The target is the bacterial S23 ribosomal protein.

Target sequence: MPRNVAVNLHRRHMENNFIQQRGHYRELIVYQKAECIYDITFYFAHKYLDKADRTIDQMIQAARSGKQNIAEGSAASSTSRETELKLTNVAKASLQELLIDYEDYLRVRNLELWNVNSSKAEQTRMACRKHNDSAYFRKAIAVRSDETIANIAITLIHQTDSLLRKLIDHLKAEFLTHGGIKEEMYAARKEWRRQNQ

Starting minibinder sequence: MTESERRVEAFERENKAILKEAIGEEDRYSGDPDGFRAYLDRLAARARRIFDEFSDEPDATADDILAFFLGLDRLYALLDLMYRELAAR

Modelled complex:
């Protein structure tokens, strides 16, 4: 069942102007996951950390940096591949910083980081793969323990990091080869002429 | 190779077919960059519908959705190059 009917309708409207729609960050799955991570972290940090704990601001800023640098990197895609790559790398690094904060939270409180082979970890990975809307996660975490919320966040961060690595690899390949767009166009025209002699 | 790899490859083949259609028609739009843009928008919409339908599938993974998105972005870059070449004539 599709969960994002409004997003689908928005995408259909954007079909009429493909040139202006390149690099729109809200269509990027990594941005959607980073938004989930931010909303979870905002809830988690305010609810479970002591009010005087400087970690509240540090965790929220790391999550914000992850989300905002993905958006800014995507917005830069039409003007500067170097800037896009740089900002995407900053986003990845910020989320790794946040990962450590969640792992530290679990460790110092003797809470469980769920074993990768456990039923809980497997179910969490499945839910995180299927859902990219923050509304789902905001509902899901409202009735869960700090241990569970931290494990959900850790799972999302790992999945987002994997996607960011793939995106970064793609951007590097485009930058180093100048995209190969002209070469691909030349090959495509050559093949078309061969077939239509 | 996995079913998801087959789906990504099938999308790449469809995008190449769309590019081939655009190449076959580009000369018809000489002197008509606005008409060419409208034509290319319609072609791009075909690939976009495939992406949208895939991203809404309950079994679509984030890895596959990203791969589809990057393929769609590549097609857009190729069609944009065609448009700019024709508009500069």
């Amino acid at each position: 069942m599709p969960r994002n009917v409004a997003v689908n309708l928005h995408r259909r409207h954007m079909e009429n102007n493909f040139i202006q729609q390149r690099g729109h960050y809200r269509e990027l799955i990594v941005y959607q996951k980073a938004e989930c991570i931010y909303d979870i972290t905002f809830y988690f940090a305010h609810k479970y950390l002591d009010k005087a704990d400087r970690t509240i601001d540090q965790m929220i800023q790391a999550a914000r940096s992850g989300k905002q640098n993905i958006a800014e990197g995507s917005a830069a895609s039409s003007t500067s591949r170097e800037t896009e790559l740089k900002l995407t790398n900053v986003a990845k690094a910020s989320l790794q910083e946040l990962l450590i904060d969640y792992e530290d939270y679990l460790r110092v409180r003797n809470l469980e980081l769920w074993n990768v082979n456990s039923s809980k970890a497997e179910q969490t990975r499945m839910a995180c793969r299927k859902h990219n809307d923050s509304a789902y996660f905001r509902k899901a975490i409202a009735v869960r323990s700090d241990e569970t919320i931290a494990n959900i966040a850790i799972t999302l961060i790992h999945q987002t990091d994997s996607l960011l690595r793939k995106l970064i690899d793609h951007l590097k390949a485009e930058f180093l080869t100048h995209g190969g767009i002209k070469e691909e166009m030349y090959a495509a025209r050559k093949e078309w002429r061969r077939q239509n002699q | 190779m996995t079913e998801s790899e087959r789906r990504v490859e099938a999308f790449e083949r469809e995008n190449k077919a769309i590019l081939k259609e655009a190449i076959g028609e580009e000369d018809r739009y000489s002197g008509d960059p606005d008409g060419f843009r409208a034509y290319l928008d319609r072609l791009a919409a075909r690939a976009r519908r495939i992406f949208d339908e895939f991203s809404d599938e309950p079994d679509a993974t984030a890895d596959d959705i990203l791969a589809f998105f990057l393929g769609l972005d590549r097609l857009y870059a190729l069609l944009d190059l065609m448009y700019r070449e024709l508009a500069a004539r």

Nothing here was tested in the lab: all structures and effects on binding are computed predictions.

What does Lys16Tyr + Ala62Asp do to the starting binder?

Result: The modelled interaction gets much stronger, and this mutant becomes the working design. In helix 3, Asp62 keeps alanine's contact with target Leu163, adds Ile29 and forms a salt bridge with Lys33. In helix 1, Tyr16 only grazes target Ala188 and Glu191, where lysine had no steady partner. The new charge pair is a plausible cause, though the substitutions are not separated.

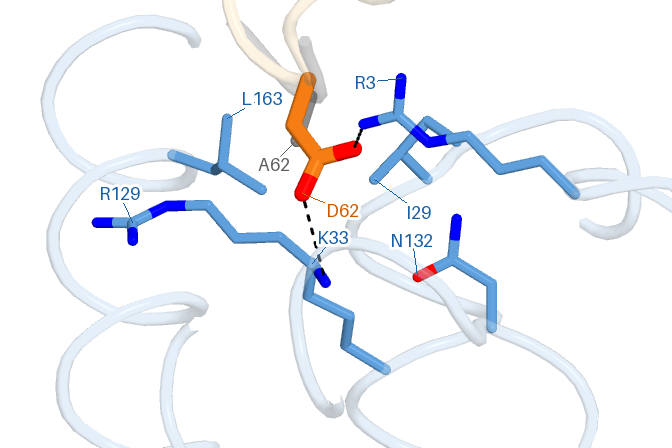
Ala62Asp near target Ile29, Lys33 and Leu163, with the old side chain gray, the new one orange and target residues blue. The close-ups each come from a single predicted structure, whose polar contacts are dashed; only those that persist from model to model count as bonds in the text.

What happens when Phe69Tyr adds a hydroxyl to helix 3?

Result: Predicted binding is essentially unchanged, so the working design keeps phenylalanine. Both rings lie against target Glu27 and Leu28, and the hydroxyl finds no new partner.

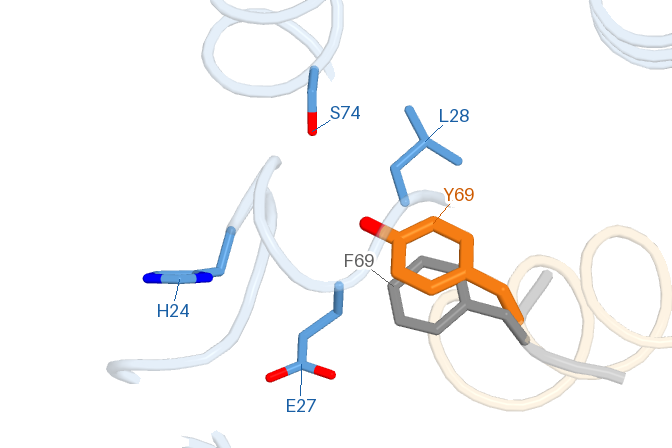
Phe69Tyr beside target His24, Glu27 and Leu28.

How does the complex respond to Gly24Lys + Leu40Phe?

Result: The pair is predicted to destabilize it and is not kept. Lys24 in helix 1 rests on target Trp192, which glycine only brushed. Phe40 in helix 2 reaches target Phe18, while leucine has no steady contact in this comparison. Binder Asp73 loses a hydrogen bond to the backbone of target Gly23, but the contacts do not clearly explain the decline.

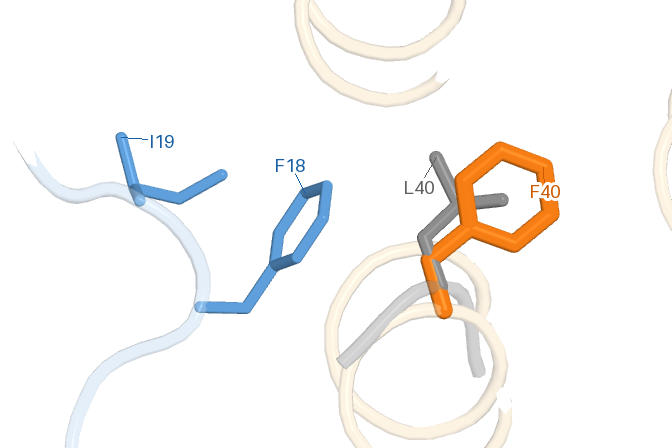
Leu40Phe with target Phe18 and Ile19.

What comes of Leu81Tyr, late in helix 3?

Result: The modelled interaction gets stronger, and Tyr81 joins the working design. Tyrosine meets the same target residues as leucine, Ile181, Lys182 and Met185, and its broad ring may cover them more fully. Elsewhere, binder Ile23 gains target Met185, Phe69 gains target His24, and Asp73 trades its hydrogen bond to target Gly23 for one to His24.

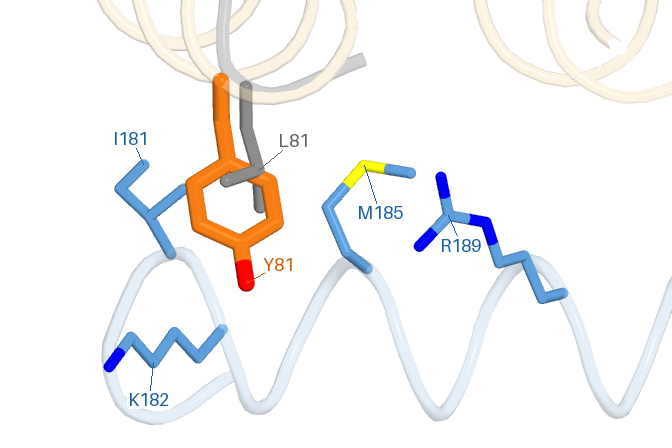
Leu81Tyr with target Ile181, Lys182, Met185 and Arg189.

And Leu79Phe, two residues earlier?

Result: Here the modelled interaction weakens, so leucine stays. Either side chain touches target Phe18, but in the mutant, binder Phe69 and Asp73 lose target His24, and binder Leu19 loses Met185. The bulkier ring may disturb how the binder sits.

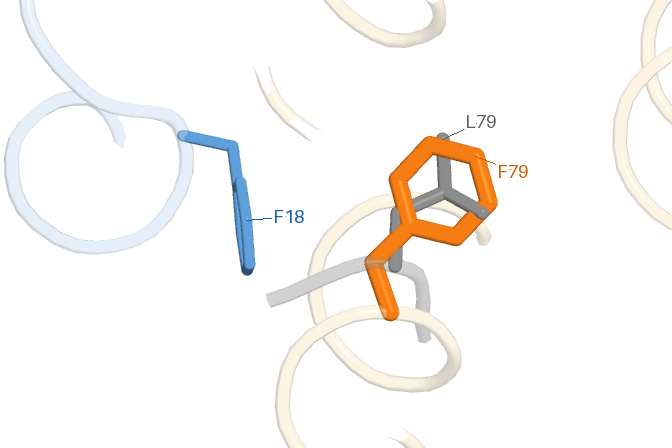
Leu79Phe next to target Phe18.

What is the effect of Ile23Val + Phe69Ser?

Result: These substitutions are predicted to destabilize the complex and are dropped. In helix 1, Val23 retains target Arg189 and Trp192 but gives up isoleucine's contacts with Met185 and Ala188. Ser69 hardly reaches target Glu27 and Leu28 and loses His24. Both remove nonpolar surface, so either could be responsible.

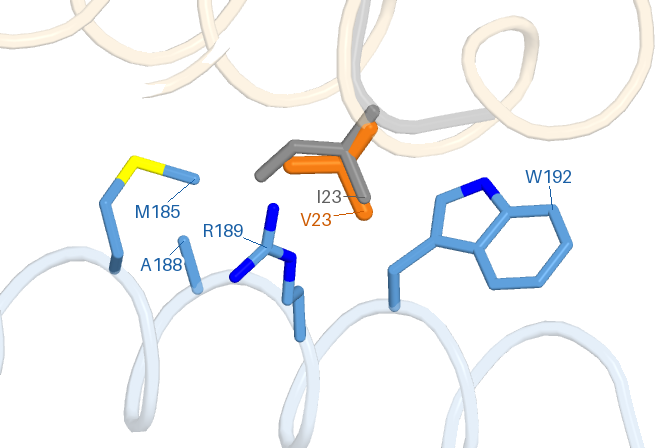
Ile23Val among target Met185, Ala188, Arg189 and Trp192.

How does Leu19Met fare in helix 1?

Result: Modelled binding gets weaker, and the working design keeps Leu19. Leucine spans target Met185 and Ala188, whereas methionine holds only Ala188. Both are hydrophobic, so the difference probably lies in leucine's branched shape.

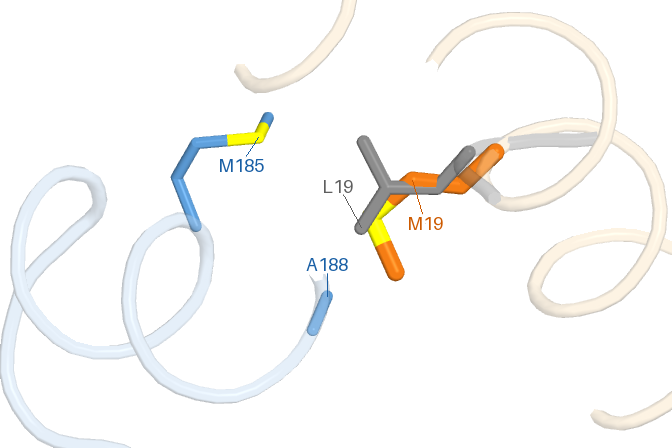
Leu19Met facing target Met185 and Ala188.

What follows from Leu70Val + Arg74Lys in the middle of helix 3?

Result: A less stable complex is predicted, and neither substitution is kept. Val70 only skims target Leu167 and His170, against which leucine packs. Lys74 preserves the salt bridges to target Glu174 and Glu184, but lacks arginine's contact with Ile181 and its hydrogen bonds to the backbone of Gly179 and Gly180. Arginine's guanidinium can serve more partners at once than lysine's amine, though the shorter valine may also contribute.

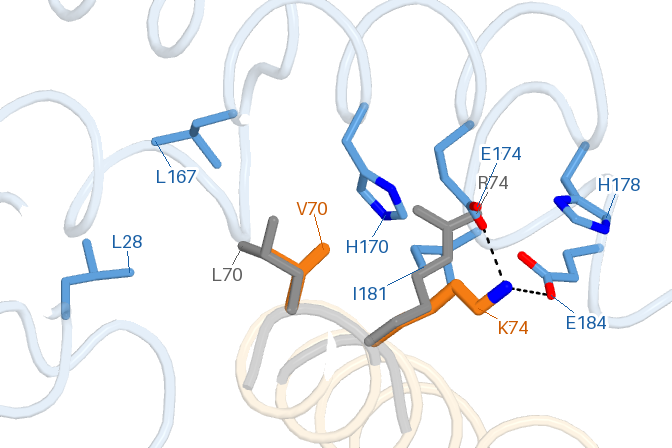
Arg74Lys and Leu70Val with target Leu167, His170, Glu174, Ile181 and Glu184.

Where does Thr61Glu + Phe69Ile lead?

Result: The modelled interaction gets much weaker, and the mutant is set aside. Glu61, in the loop before helix 3, makes a salt bridge to target Arg129, where threonine had no steady contact. Ile69, however, leaves target His24, Glu27 and Leu28 for Tyr25 and Arg26, and binder Arg48 loses its salt bridge to Glu27. This rearrangement may cost more than the new charge pair provides.

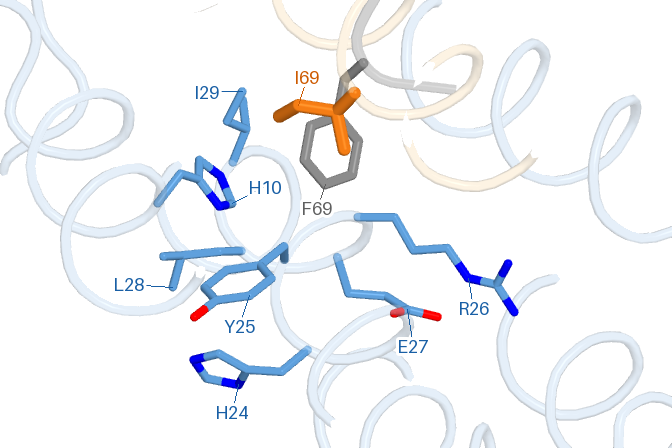
Phe69Ile beside the target stretch from His24 to Ile29.

What about Phe51Leu + Asp62Pro?

Result: This pair is predicted to destabilize the complex greatly, so the working design stands. Neither residue at position 51 in helix 2 steadily touches the target. Pro62 packs against target Ile29, Lys33, Arg129 and Leu163, but cannot make the salt bridges that aspartate now forms with Arg3 and Lys33. Lost charge pairing is a likely cause, although Leu51 could alter the binder's own packing.

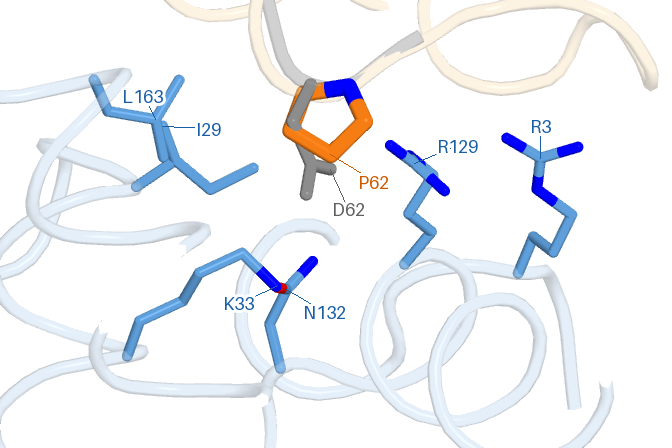
Asp62Pro among target Arg3, Ile29, Lys33, Arg129 and Leu163.

How does Leu19Ile + Tyr76Asn affect the interface?

Result: Modelled binding weakens sharply, and both substitutions are discarded. Binder Ile19 keeps target Met185 but loses Ala188. In helix 3, Asn76 makes no steady contact, whereas tyrosine lies against target Phe18 and His24. Two separate patches lose packing, and their shares in the outcome are unknown.

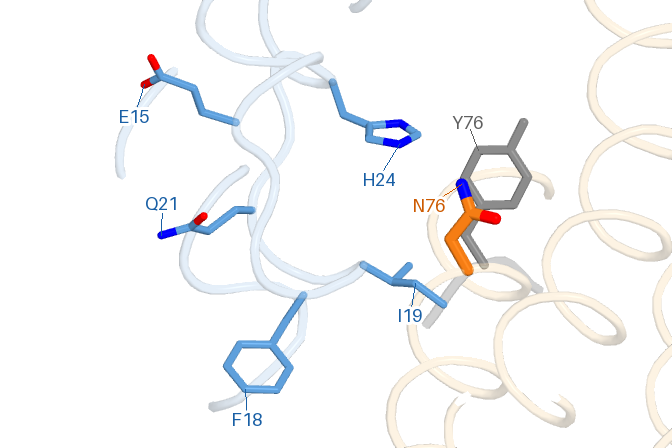
Tyr76Asn near target Phe18, Ile19 and His24.

What does Glu26Arg do in helix 1?

Result: It is predicted to destabilize the complex, so glutamate remains. Glu26 forms a salt bridge with target Arg189, and the substitution puts two positive charges side by side instead. Attraction probably gives way to repulsion, and the binder's contacts with target His24 also disappear.

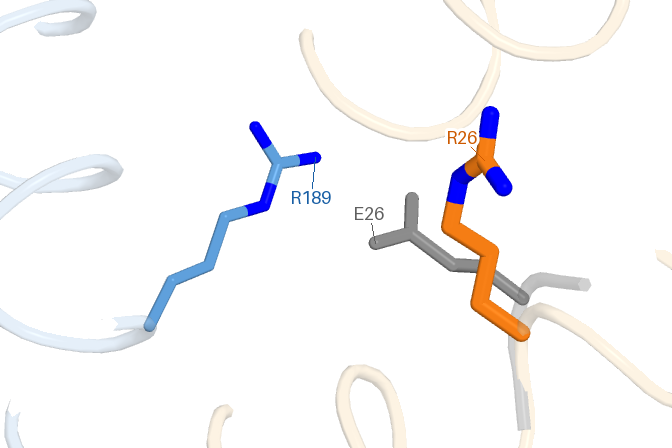
Glu26Arg opposite target Arg189.

What happens with Arg74Gln + Arg84Leu, both in helix 3?

Result: The modelled interaction gets far weaker, and the mutant is not carried forward. Gln74 hydrogen-bonds to target Arg81 and Glu184, but arginine's salt bridges and backbone hydrogen bonds are gone, and the binder shifts on the target. Leu84 has no steady partner, where arginine only grazed target Ile19. Position 74 loses much more, making it the likelier cause.

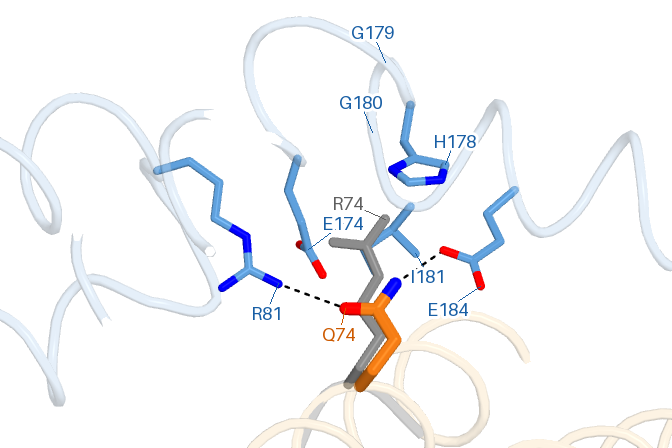
Arg74Gln with target Arg81, Glu174, Gly179, Gly180 and Glu184.

How does the design respond to Arg74Met + Leu79Ile?

Result: Strong destabilization is predicted, and the working design is retained. Met74 still packs against target Glu174 and Ile181 but makes none of arginine's polar bonds. Ile79 touches target Phe18, as leucine does. The two mutants with a neutral position 74 fall further than the one with lysine, suggesting that its charge matters, though each carries a second substitution.

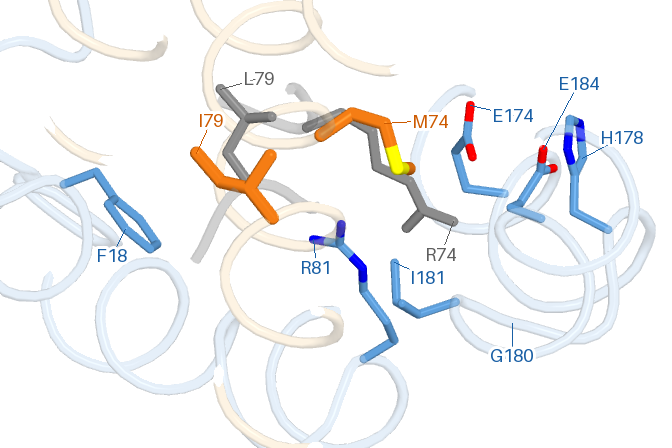
Arg74Met and Leu79Ile with target Phe18, Glu174, Ile181 and Glu184.

What is the outcome of Tyr16Val in helix 1?

Result: The modelled interaction gets weaker, so tyrosine stays. Valine loses the light touch on target Ala188 and Glu191, and binder Arg74 loses its hydrogen bond to target Gly180. Tyrosine's sparse contacts explain little, but valine's poor fit to helices might play a part.

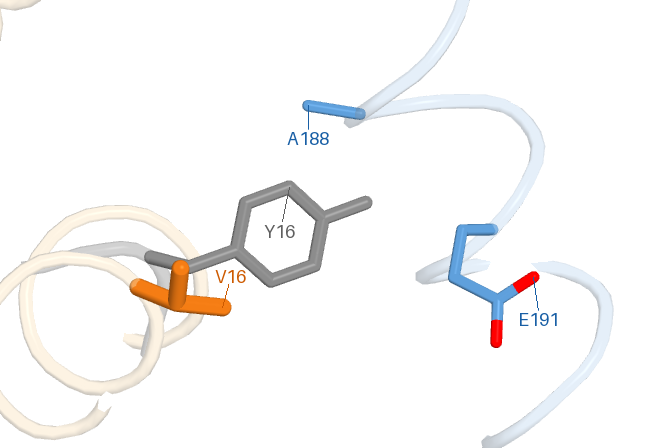
Tyr16Val near target Ala188 and Glu191.

And Asp63Ile, near the start of helix 3?

Result: Predicted stability falls, and Asp63 is kept. Isoleucine packs against target Leu163 and Lys166 but forfeits aspartate's salt bridge to that lysine, while the binder's contacts with target His24 also lapse. The added nonpolar contact apparently does not compensate.

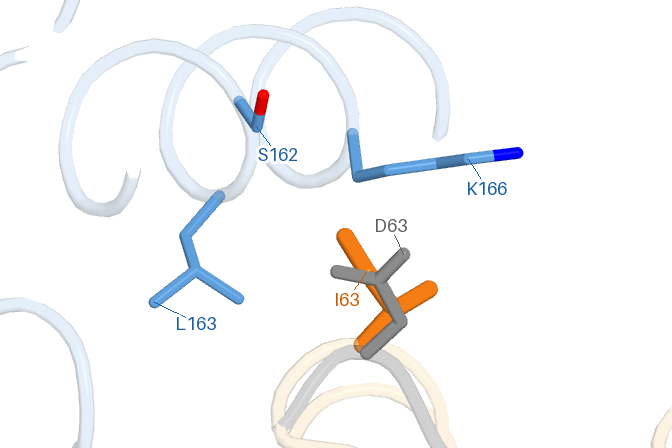
Asp63Ile with target Ser162, Leu163 and Lys166.

What does Tyr76Thr do in helix 3?

Result: The modelled interaction stays about as strong, and the working design keeps tyrosine. Thr76 touches target Ile19 and Arg22 instead of Phe18 and His24, while binder Leu40 and Asp41 move from Phe18 to Ile19. This target loop seems able to settle differently, so the earlier decline with Leu19Ile + Tyr76Asn cannot simply be blamed on losing the ring.

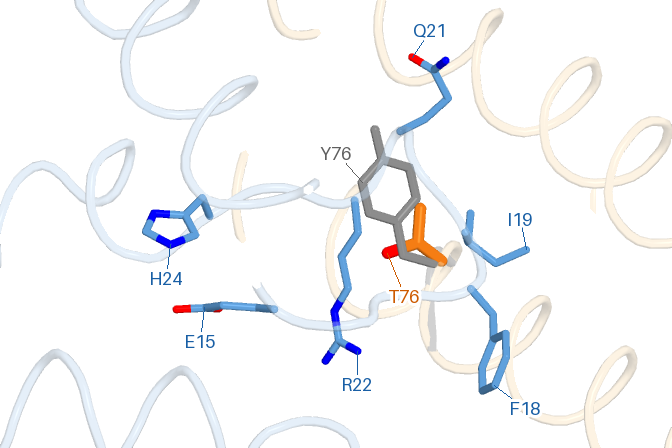
Tyr76Thr with target Phe18, Ile19, Arg22 and His24.

The best design overall carries Lys16Tyr + Ala62Asp + Leu81Tyr. It has a confidently modelled interface and is predicted to bind much more strongly than the starting binder.

Final sequence: MTESERRVEAFERENYAILKEAIGEEDRYSGDPDGFRAYLDRLAARARRIFDEFSDEPDATDDDILAFFLGLDRLYALLDYMYRELAAR

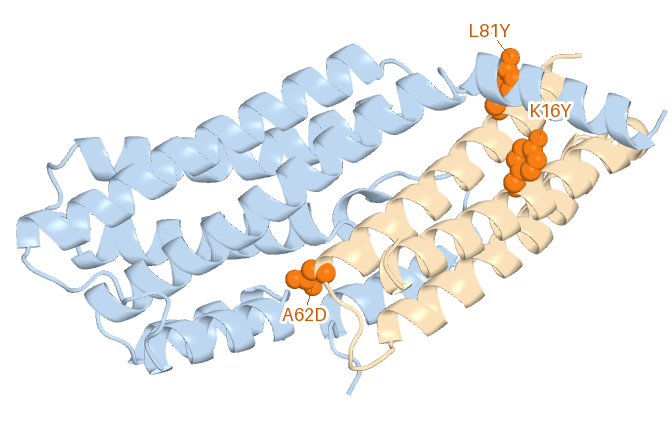
The whole final complex, with the target pale blue, the binder pale orange and side chains that differ from the start as orange spheres.

What does this target want from a binder?

The predictions favor a helix 3 with well-placed charges: aspartate at 62 for target Arg3 and Lys33, aspartate at 63 for Lys166, and arginine at 74 for Glu174, Glu184 and the backbone between them. Helix 1 adds Glu26 opposite target Arg189.

For packing, they favor binder Leu19, Ile23 and Tyr81 around target Met185, an aromatic ring at 69 against target Glu27 and Leu28, Leu70 against target Leu167 and His170, and Leu79 against target Phe18. The evidence for positions 23, 70 and 74, and much of that for 62 and 69, comes from paired substitutions. Tyrosine is preferred to valine at 16, while 76 accepts tyrosine or threonine.

The models argue against neutralizing or reversing those charges, shrinking the side chains at 23, 69 and 70, or reshaping the leucines at 19 and 79. Extra contact alone is a poor guide, since several mutants gain partners yet are predicted to bind more weakly.